# Reshaping a nanobody against a MafI family immunity protein

The target, a MafI family immunity protein from an unclassified Streptomyces: MTVRLWNQTCDHLDAARAQLTGLPDIDLSATMEFLEHNELGLAFDCLVDLGDDLDLPLSFWQHLDRAAREMRLYSDALHKPHLTAADFCRHQLSAASERE

The starting nanobody, numbered sequentially along its chain: EVQLVESGGGLVQPGGSLRLSCAASGRTSIIYATGWFRQAPGQEREFVALIRWQRGRTDYSDSAKGRFTISRDNAKNTVYLQMNSLKPEDTGVYFCAAKIRKYSDFLYWGQGTQVTVSS

Predicted complex (target, then binder):
Amino acid sequence: MTVRLWNQTCDHLDAARAQLTGLPDIDLSATMEFLEHNELGLAFDCLVDLGDDLDLPLSFWQHLDRAAREMRLYSDALHKPHLTAADFCRHQLSAASERE
Amino acid sequence: EVQLVESGGGLVQPGGSLRLSCAASGRTSIIYATGWFRQAPGQEREFVALIRWQRGRTDYSDSAKGRFTISRDNAKNTVYLQMNSLKPEDTGVYFCAAKIRKYSDFLYWGQGTQVTVSS
Repeated sequence: MTVRLWNQTCDHLDAARAQLTGLPDIDLSATMEFLEHNELGLAFDCLVDLGDDLDLPLSFWQHLDRAAREMRLYSDALHKPHLTAADFCRHQLSAASERE
Repeated sequence: EVQLVESGGGLVQPGGSLRLSCAASGRTSIIYATGWFRQAPGQEREFVALIRWQRGRTDYSDSAKGRFTISRDNAKNTVYLQMNSLKPEDTGVYFCAAKIRKYSDFLYWGQGTQVTVSS
């Protein structure tokens, strides 16, 4: 991943994170630590996990979708027995798109 | 980068109680959930209970429901398993484990603590 693509990915993850700011009972400390340590895949997973319990707008999932595409997190492997955070993000994006 | 240490195991009579502790240290801010597993001699390691660190959601195996309670002390980064109405079939080594994301495997494991339920 190039430095420019990395910065774009960070911007998308941070934009998704910003939409969680101020929500009750949401702790962003893990997300912030992963972003600070440039662990962007874990930051992505963390944001997806936080969004799982919430009714978030399309833009939240659009930012995560962009980050997932840039980090190449999507896979349609035939032998993938378990759901991933990226799979859940893709599902949520489709559901949110149909509402808007 | 996360270390887990179990304590509280021991010998107890059927119908008795024990409280296991799992102390986490190191990079604990990244922990999504802590679980308890157990393994009897000659058996596969099996899930017992799990607690999510944020907002305390819990999950239990069928054998644990109604008898065991998992809880967390945020101030000490410690997770507890209160085991009541213990039966001989609860005998085994109890392992604490942590996962850092919902859709990941348990990555960090303790060394285990022995629980023996016997007359």

Every structure here is computed, and every verdict on binding is a prediction from a modeled interface rather than a measurement.

## Step 1

With R27→H, I30→E, Y32→F and Y103→L, the nanobody comes out far behind the starting design in the prediction. The model cannot place it reliably, so only the old contacts can guide us. In the binder's CDR1, R27 forms salt bridges with target E33 and E39, and I30 rests on target F34. Weakening that positive charge and adding a negative one plausibly suits this acidic surface poorly.

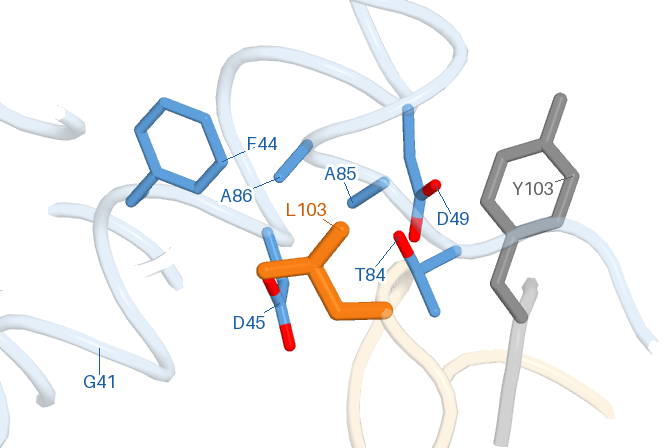
Y103→L overlaid on the earlier pose near target D45, T84 and A85, with the old side chain gray, the new one orange and target residues blue. Dashes in these pictures mark polar contacts in a single prediction; the text counts only contacts that most of the models share.

## Step 2

Predicted binding is much weaker with S29→Y and I100→V, and no dependable pose emerges. Tyrosine is far bulkier than the serine that hydrogen-bonds to target E33, while valine shortens the CDR3 side chain touching target L42. Either could be responsible.

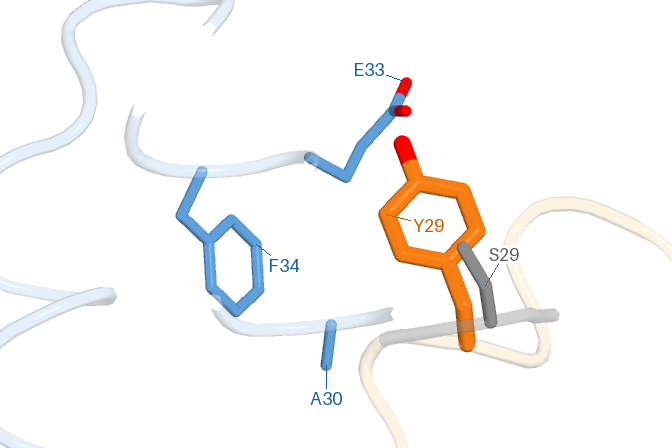
S29→Y beside target A30, E33 and F34.

## Step 3

The combination S29→P, R52→E, R101→W and Y103→S is computed to be strongly unfavorable, with no settled placement. Binder R52 and R101 originally pair with target D53 and D49. Neither replacement can make those salt bridges, and glutamate could repel the aspartate.

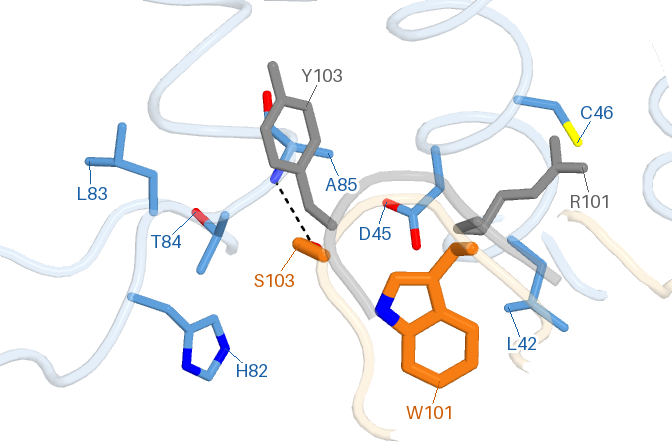
Y103→S and R101→W near target L42, D45, C46 and T84.

## Step 4

A variant carrying I30→S, Y32→K, I100→V and Y103→N is far less likely to bind, by the model. Its position is uncertain, but all four changes reduce hydrophobic surface. The original side chains lie against target F34, D49, L42 and, for binder Y103, the patch formed by target L83, T84, A85 and F88.

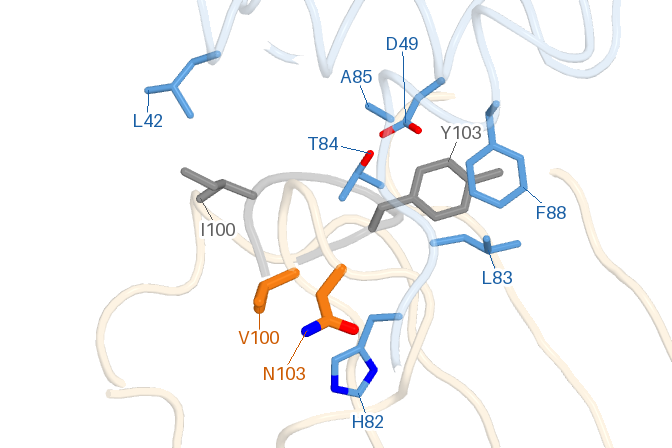
Y103→N and I100→V near target L42, T84, A85 and F88.

## Step 5

Together, S29→T, R52→N, R101→Q and K102→R underperform badly in silico and yield no trustworthy complex. The substitutions keep polar character but remove two positive charges facing target D53 and D49. They also alter the binder lysine that pairs with target D52.

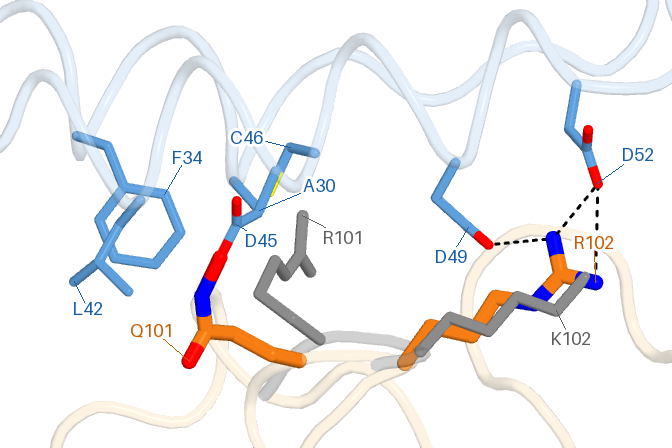
R101→Q and K102→R near target D45, D49 and D52.

## Step 6

S29→V, I30→S, I100→V and R101→Y put the design far behind in the prediction, without a clear binding arrangement. Valine lacks the hydroxyl that reaches target E33, and tyrosine lacks the charge that meets target D49. Packing against target F34 and L42 may suffer too.

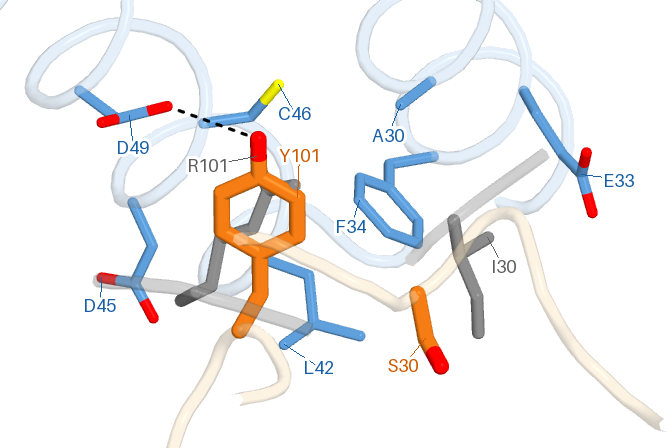
R101→Y and I30→S near target F34, D45, C46 and D49.

## Step 7

With R27→Y, S29→V, I30→P and R55→N, predicted binding is far weaker and the pose is unresolved. The two binder arginines had supplied salt bridges to target E33, E39 and D53. Proline also restricts the backbone, which might distort CDR1.

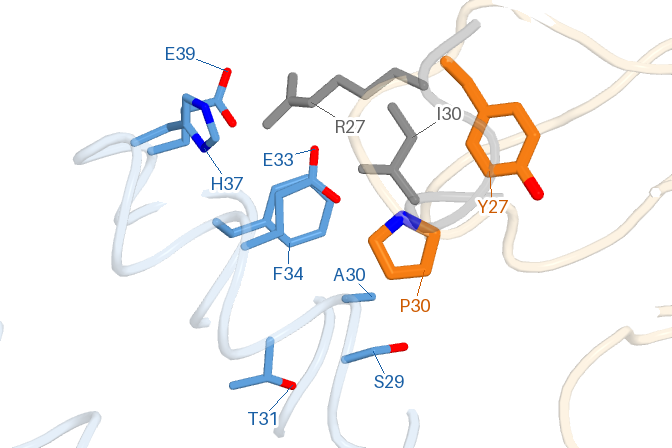
R27→Y and I30→P overlaid on the earlier pose near target E33, F34 and E39.

## Step 8

The pair Q54→L and K102→R is computed to be highly unfavorable, and the model finds no convincing fit. Leucine's side chain cannot hydrogen-bond to the backbone of target D27, the partner of binder Q54. Arginine keeps the charge facing target D52 but changes its shape and reach.

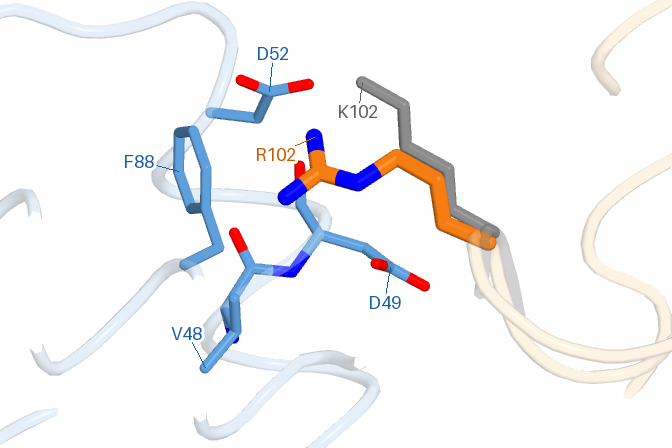
K102→R overlaid on the earlier pose near target D49, D52 and F88.

## Step 9

W53→G with I100→T leaves the nanobody much less likely to bind, by the model, and its placement is unreliable. Binder W53 has no lasting target contact, though glycine could loosen CDR2. Threonine puts a polar group where isoleucine meets the hydrophobic target L42.

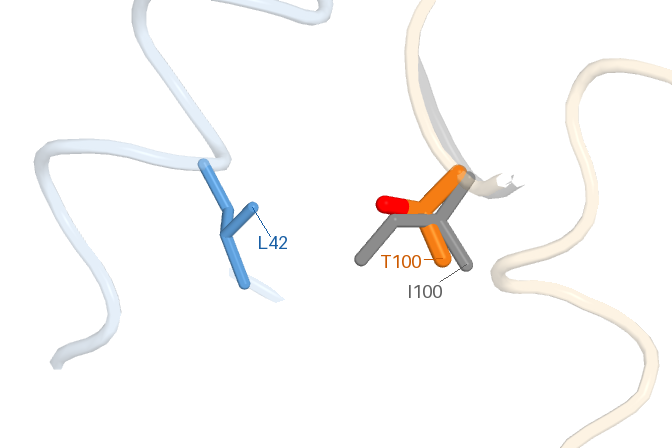
I100→T overlaid on the earlier pose beside target L42.

## Step 10

The set R27→N, Y32→K, R101→K and Y103→H underperforms by a wide margin in silico. Without a credible pose, the cause stays open. Asparagine gives up the charge facing target E33 and E39, while the other changes rework the side chains resting on target D45, C46, D49 and F88.

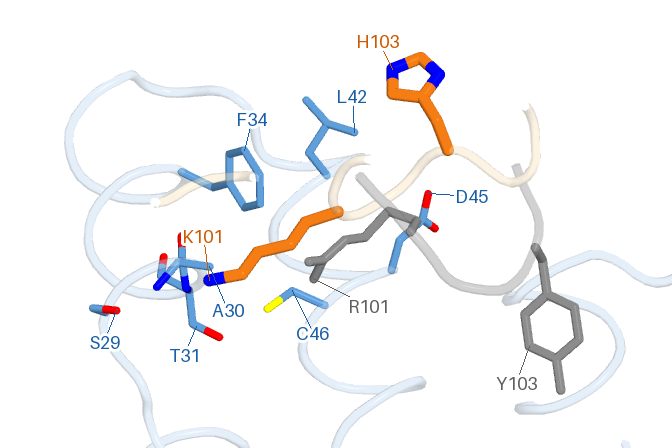
Y103→H and R101→K overlaid on the earlier pose with target F34, L42, D45 and C46.

## Step 11

I100→T and Y103→F come out far behind in the prediction, again with no firm pose. Phenylalanine keeps the ring that lies on target L83, T84, A85 and F88, losing only a hydroxyl. The polar threonine by target L42 is shared with step 9, making it a suspect, though it is never tested alone. The starting design is still the running best.

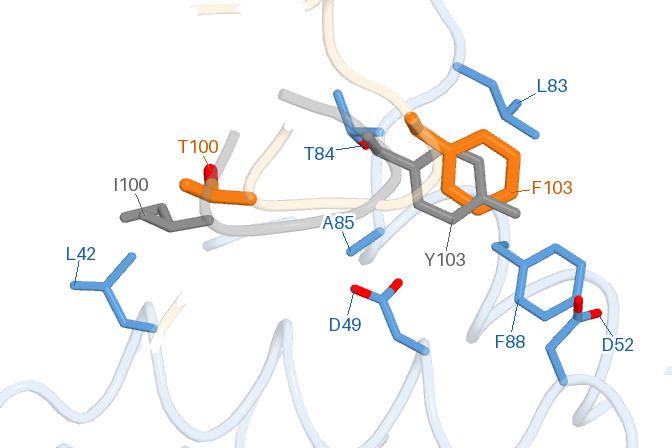
Y103→F and I100→T near target L42, T84, A85 and F88.

## Step 12

With S29→R and W53→K, predicted binding is stronger, and both changes enter the running best. Binder S29 offered a hydrogen bond to target E33. The longer, positive arginine forms salt bridges with target E33 and E36, hydrogen-bonds to the backbone of target S29, and sits where its own backbone bonds to that of target A30. Binder K53 touches target D27 and hydrogen-bonds to target S29, where tryptophan had no stable partner.

Elsewhere, binder R101 gains a salt bridge to target D45, while binder R52 and R55 lose theirs to target D53. Better charge matching is a reasonable explanation, but the two changes share the credit.

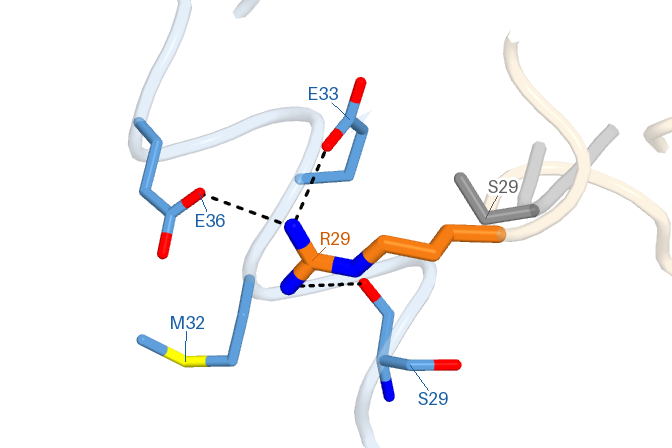
S29→R beside target S29, M32, E33 and E36.

## Step 13

Q54→D and R101→T are computed to be very unfavorable against the new running best. The aspartate does not keep glutamine's hold on target D27 and L50. Threonine touches and hydrogen-bonds to target D45 but gives up the salt bridges to target D45 and D49. The pose also moves, and binder R29 loses its bridge to target E36, so the cost may be spread across the interface.

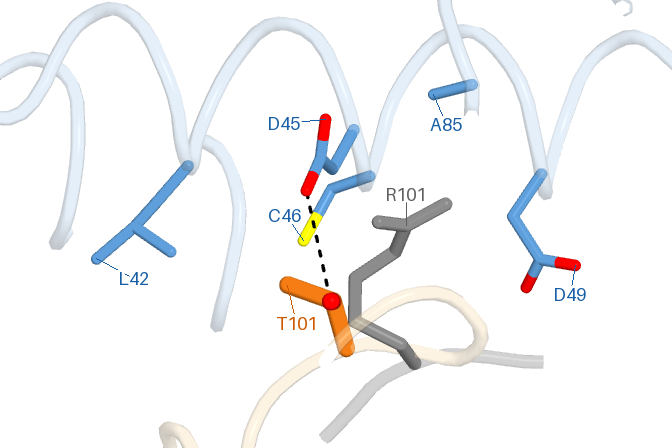
R101→T near target L42, D45, C46 and D49.

## Step 14

The variant with Y32→F, Q54→D, R55→I and G56→V outperforms the running best in silico and replaces it. Binder D54 now rests on target L50 and makes a backbone-to-backbone hydrogen bond with target D27. Binder V56 takes up the contact with target D25 that R55 had made, while I55 lies against target D53. Binder F32, like the tyrosine, only grazes target D49.

Binder R52 also recovers its salt bridge to target D53, although K53 loses its hydrogen bond to target S29. Since Q54→D appeared in step 13 too, its effect seems to depend on the accompanying changes. The branched side chains next door may help seat CDR2.

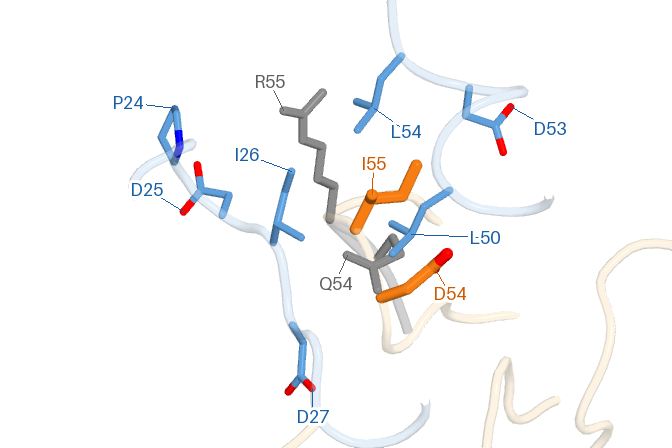
Q54→D and R55→I near target D25, D27, L50 and D53.

## Step 15

R27→Y and R29→S make the nanobody less likely to bind, by the model, and are dropped. Tyrosine merely brushes target E33, F34 and L42. Serine hydrogen-bonds to target E33 and touches target F34, but the arginines' salt bridges to target E33, E36 and E39 are gone. This suggests that the glutamate cluster prefers positive partners.

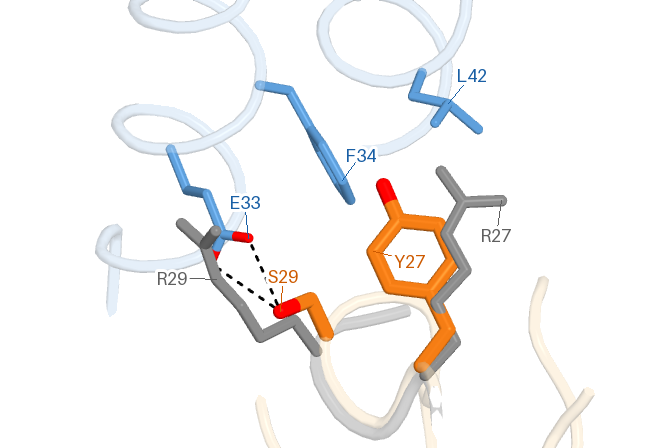
R29→S and R27→Y near target E33, F34 and L42, with the old binder overlaid on the new pose.

## Step 16

R101→T and Y103→L come out ahead in the prediction and join the running best. Threonine stays against target D45 without arginine's salt bridges to target D45 and D49. Leucine loses tyrosine's hydrogen bond to target D52, keeps the contact with target F88 and adds target T84.

The smaller side chains may let CDR3 sit more comfortably, though the contacts alone do not explain the gain. Each change appeared earlier in a variant that fared poorly, a reminder that a group's result says little about any one member.

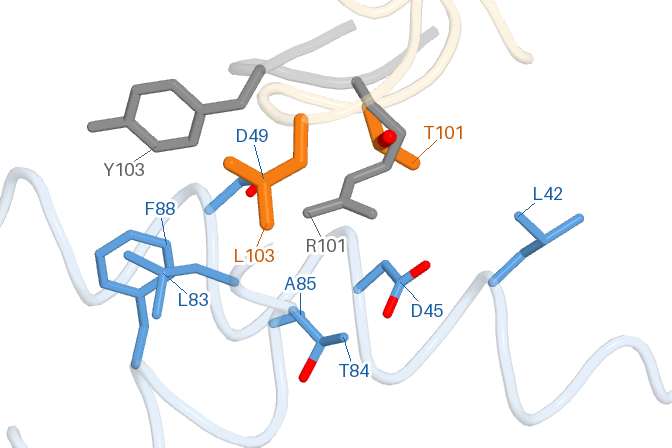
R101→T and Y103→L near target D45, D49, T84 and F88.

## Step 17

Predicted binding is much weaker with F32→I and L103→M, so neither is kept. Binder F32 by now rests against target D49, whereas isoleucine only skims target A30 and C46. Methionine keeps leucine's contacts with target T84 and F88 and adds target A85, and binder I100 gains a contact with target L42. The missing ring is a plausible cause, although flexible methionine could carry its own cost.

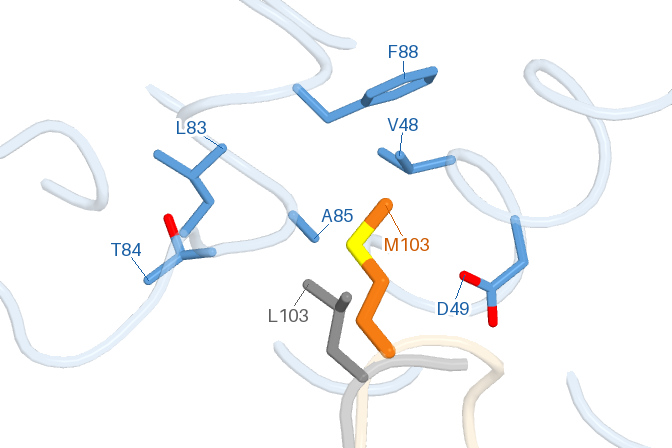
L103→M near target T84, A85 and F88.

## Step 18

R27→K, I30→L, F32→I and I55→Y underperform heavily in silico, leaving no reliable pose. Lysine keeps the charge facing target E33 and E39 but has less reach. Leucine reshapes the side chain on target F34, and tyrosine adds bulk by target D53. As in step 17, the ring against target D49 is removed.

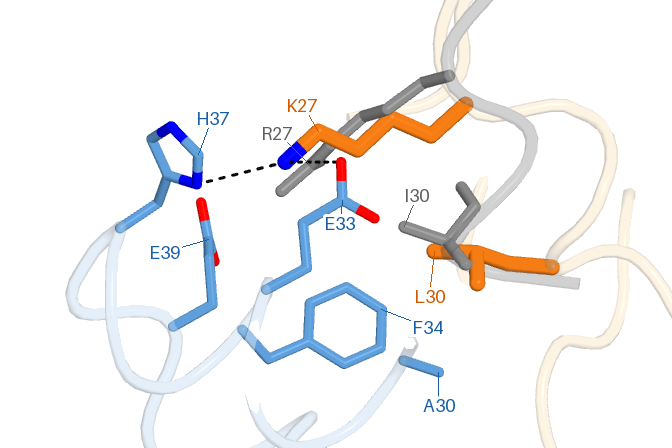
R27→K and I30→L near target E33, F34 and E39.

## The final design

The best design is the one from step 16. It carries S29→R, Y32→F, W53→K, Q54→D, R55→I, G56→V, R101→T and Y103→L, and comes out far ahead of the start in the prediction, with a confidently modeled interface.

Its sequence: EVQLVESGGGLVQPGGSLRLSCAASGRTRIIFATGWFRQAPGQEREFVALIRKDIVRTDYSDSAKGRFTISRDNAKNTVYLQMNSLKPEDTGVYFCAAKITKLSDFLYWGQGTQVTVSS

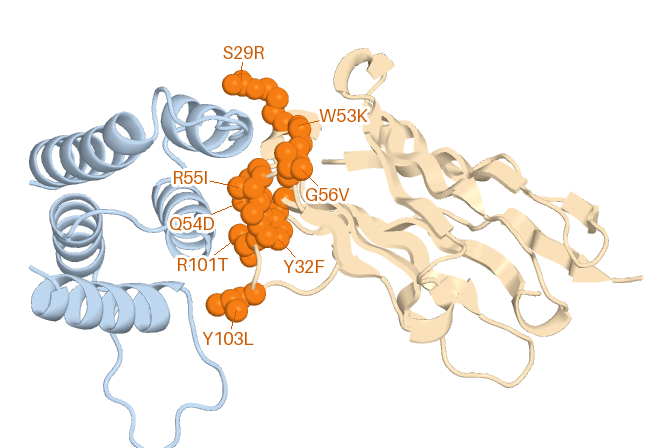
The whole final complex, with the target pale blue, the binder pale orange and side chains that differ from the start as orange spheres.

## What this target wants

The predictions favor long, positive side chains facing the target's acidic helices. Binder R27 and R29 engage target E33, E36 and E39, binder R52 and R57 pair with target D53, and binder K102 bridges target D52 and D53. Charge is not needed everywhere, since the best design gives up arginines at 55 and 101.

Between these anchors, the model favors close packing. Binder I30 covers target F34, and an aromatic ring at 32 meets target D49. In CDR2, binder D54 bonds through its backbone to target D27, with branched I55 and V56 against target D53 and D25. In CDR3, a small threonine at 101 suits target D45 when paired with leucine at 103 against target T84 and F88.

The predictions argue against removing the CDR1 arginines or the ring at 32. Every variant that alters binder I30, R52, I100 or K102 also fares much worse in silico, so these are best left alone. Because all changes were tried in groups, the firmest guidance is to keep the favored combinations together.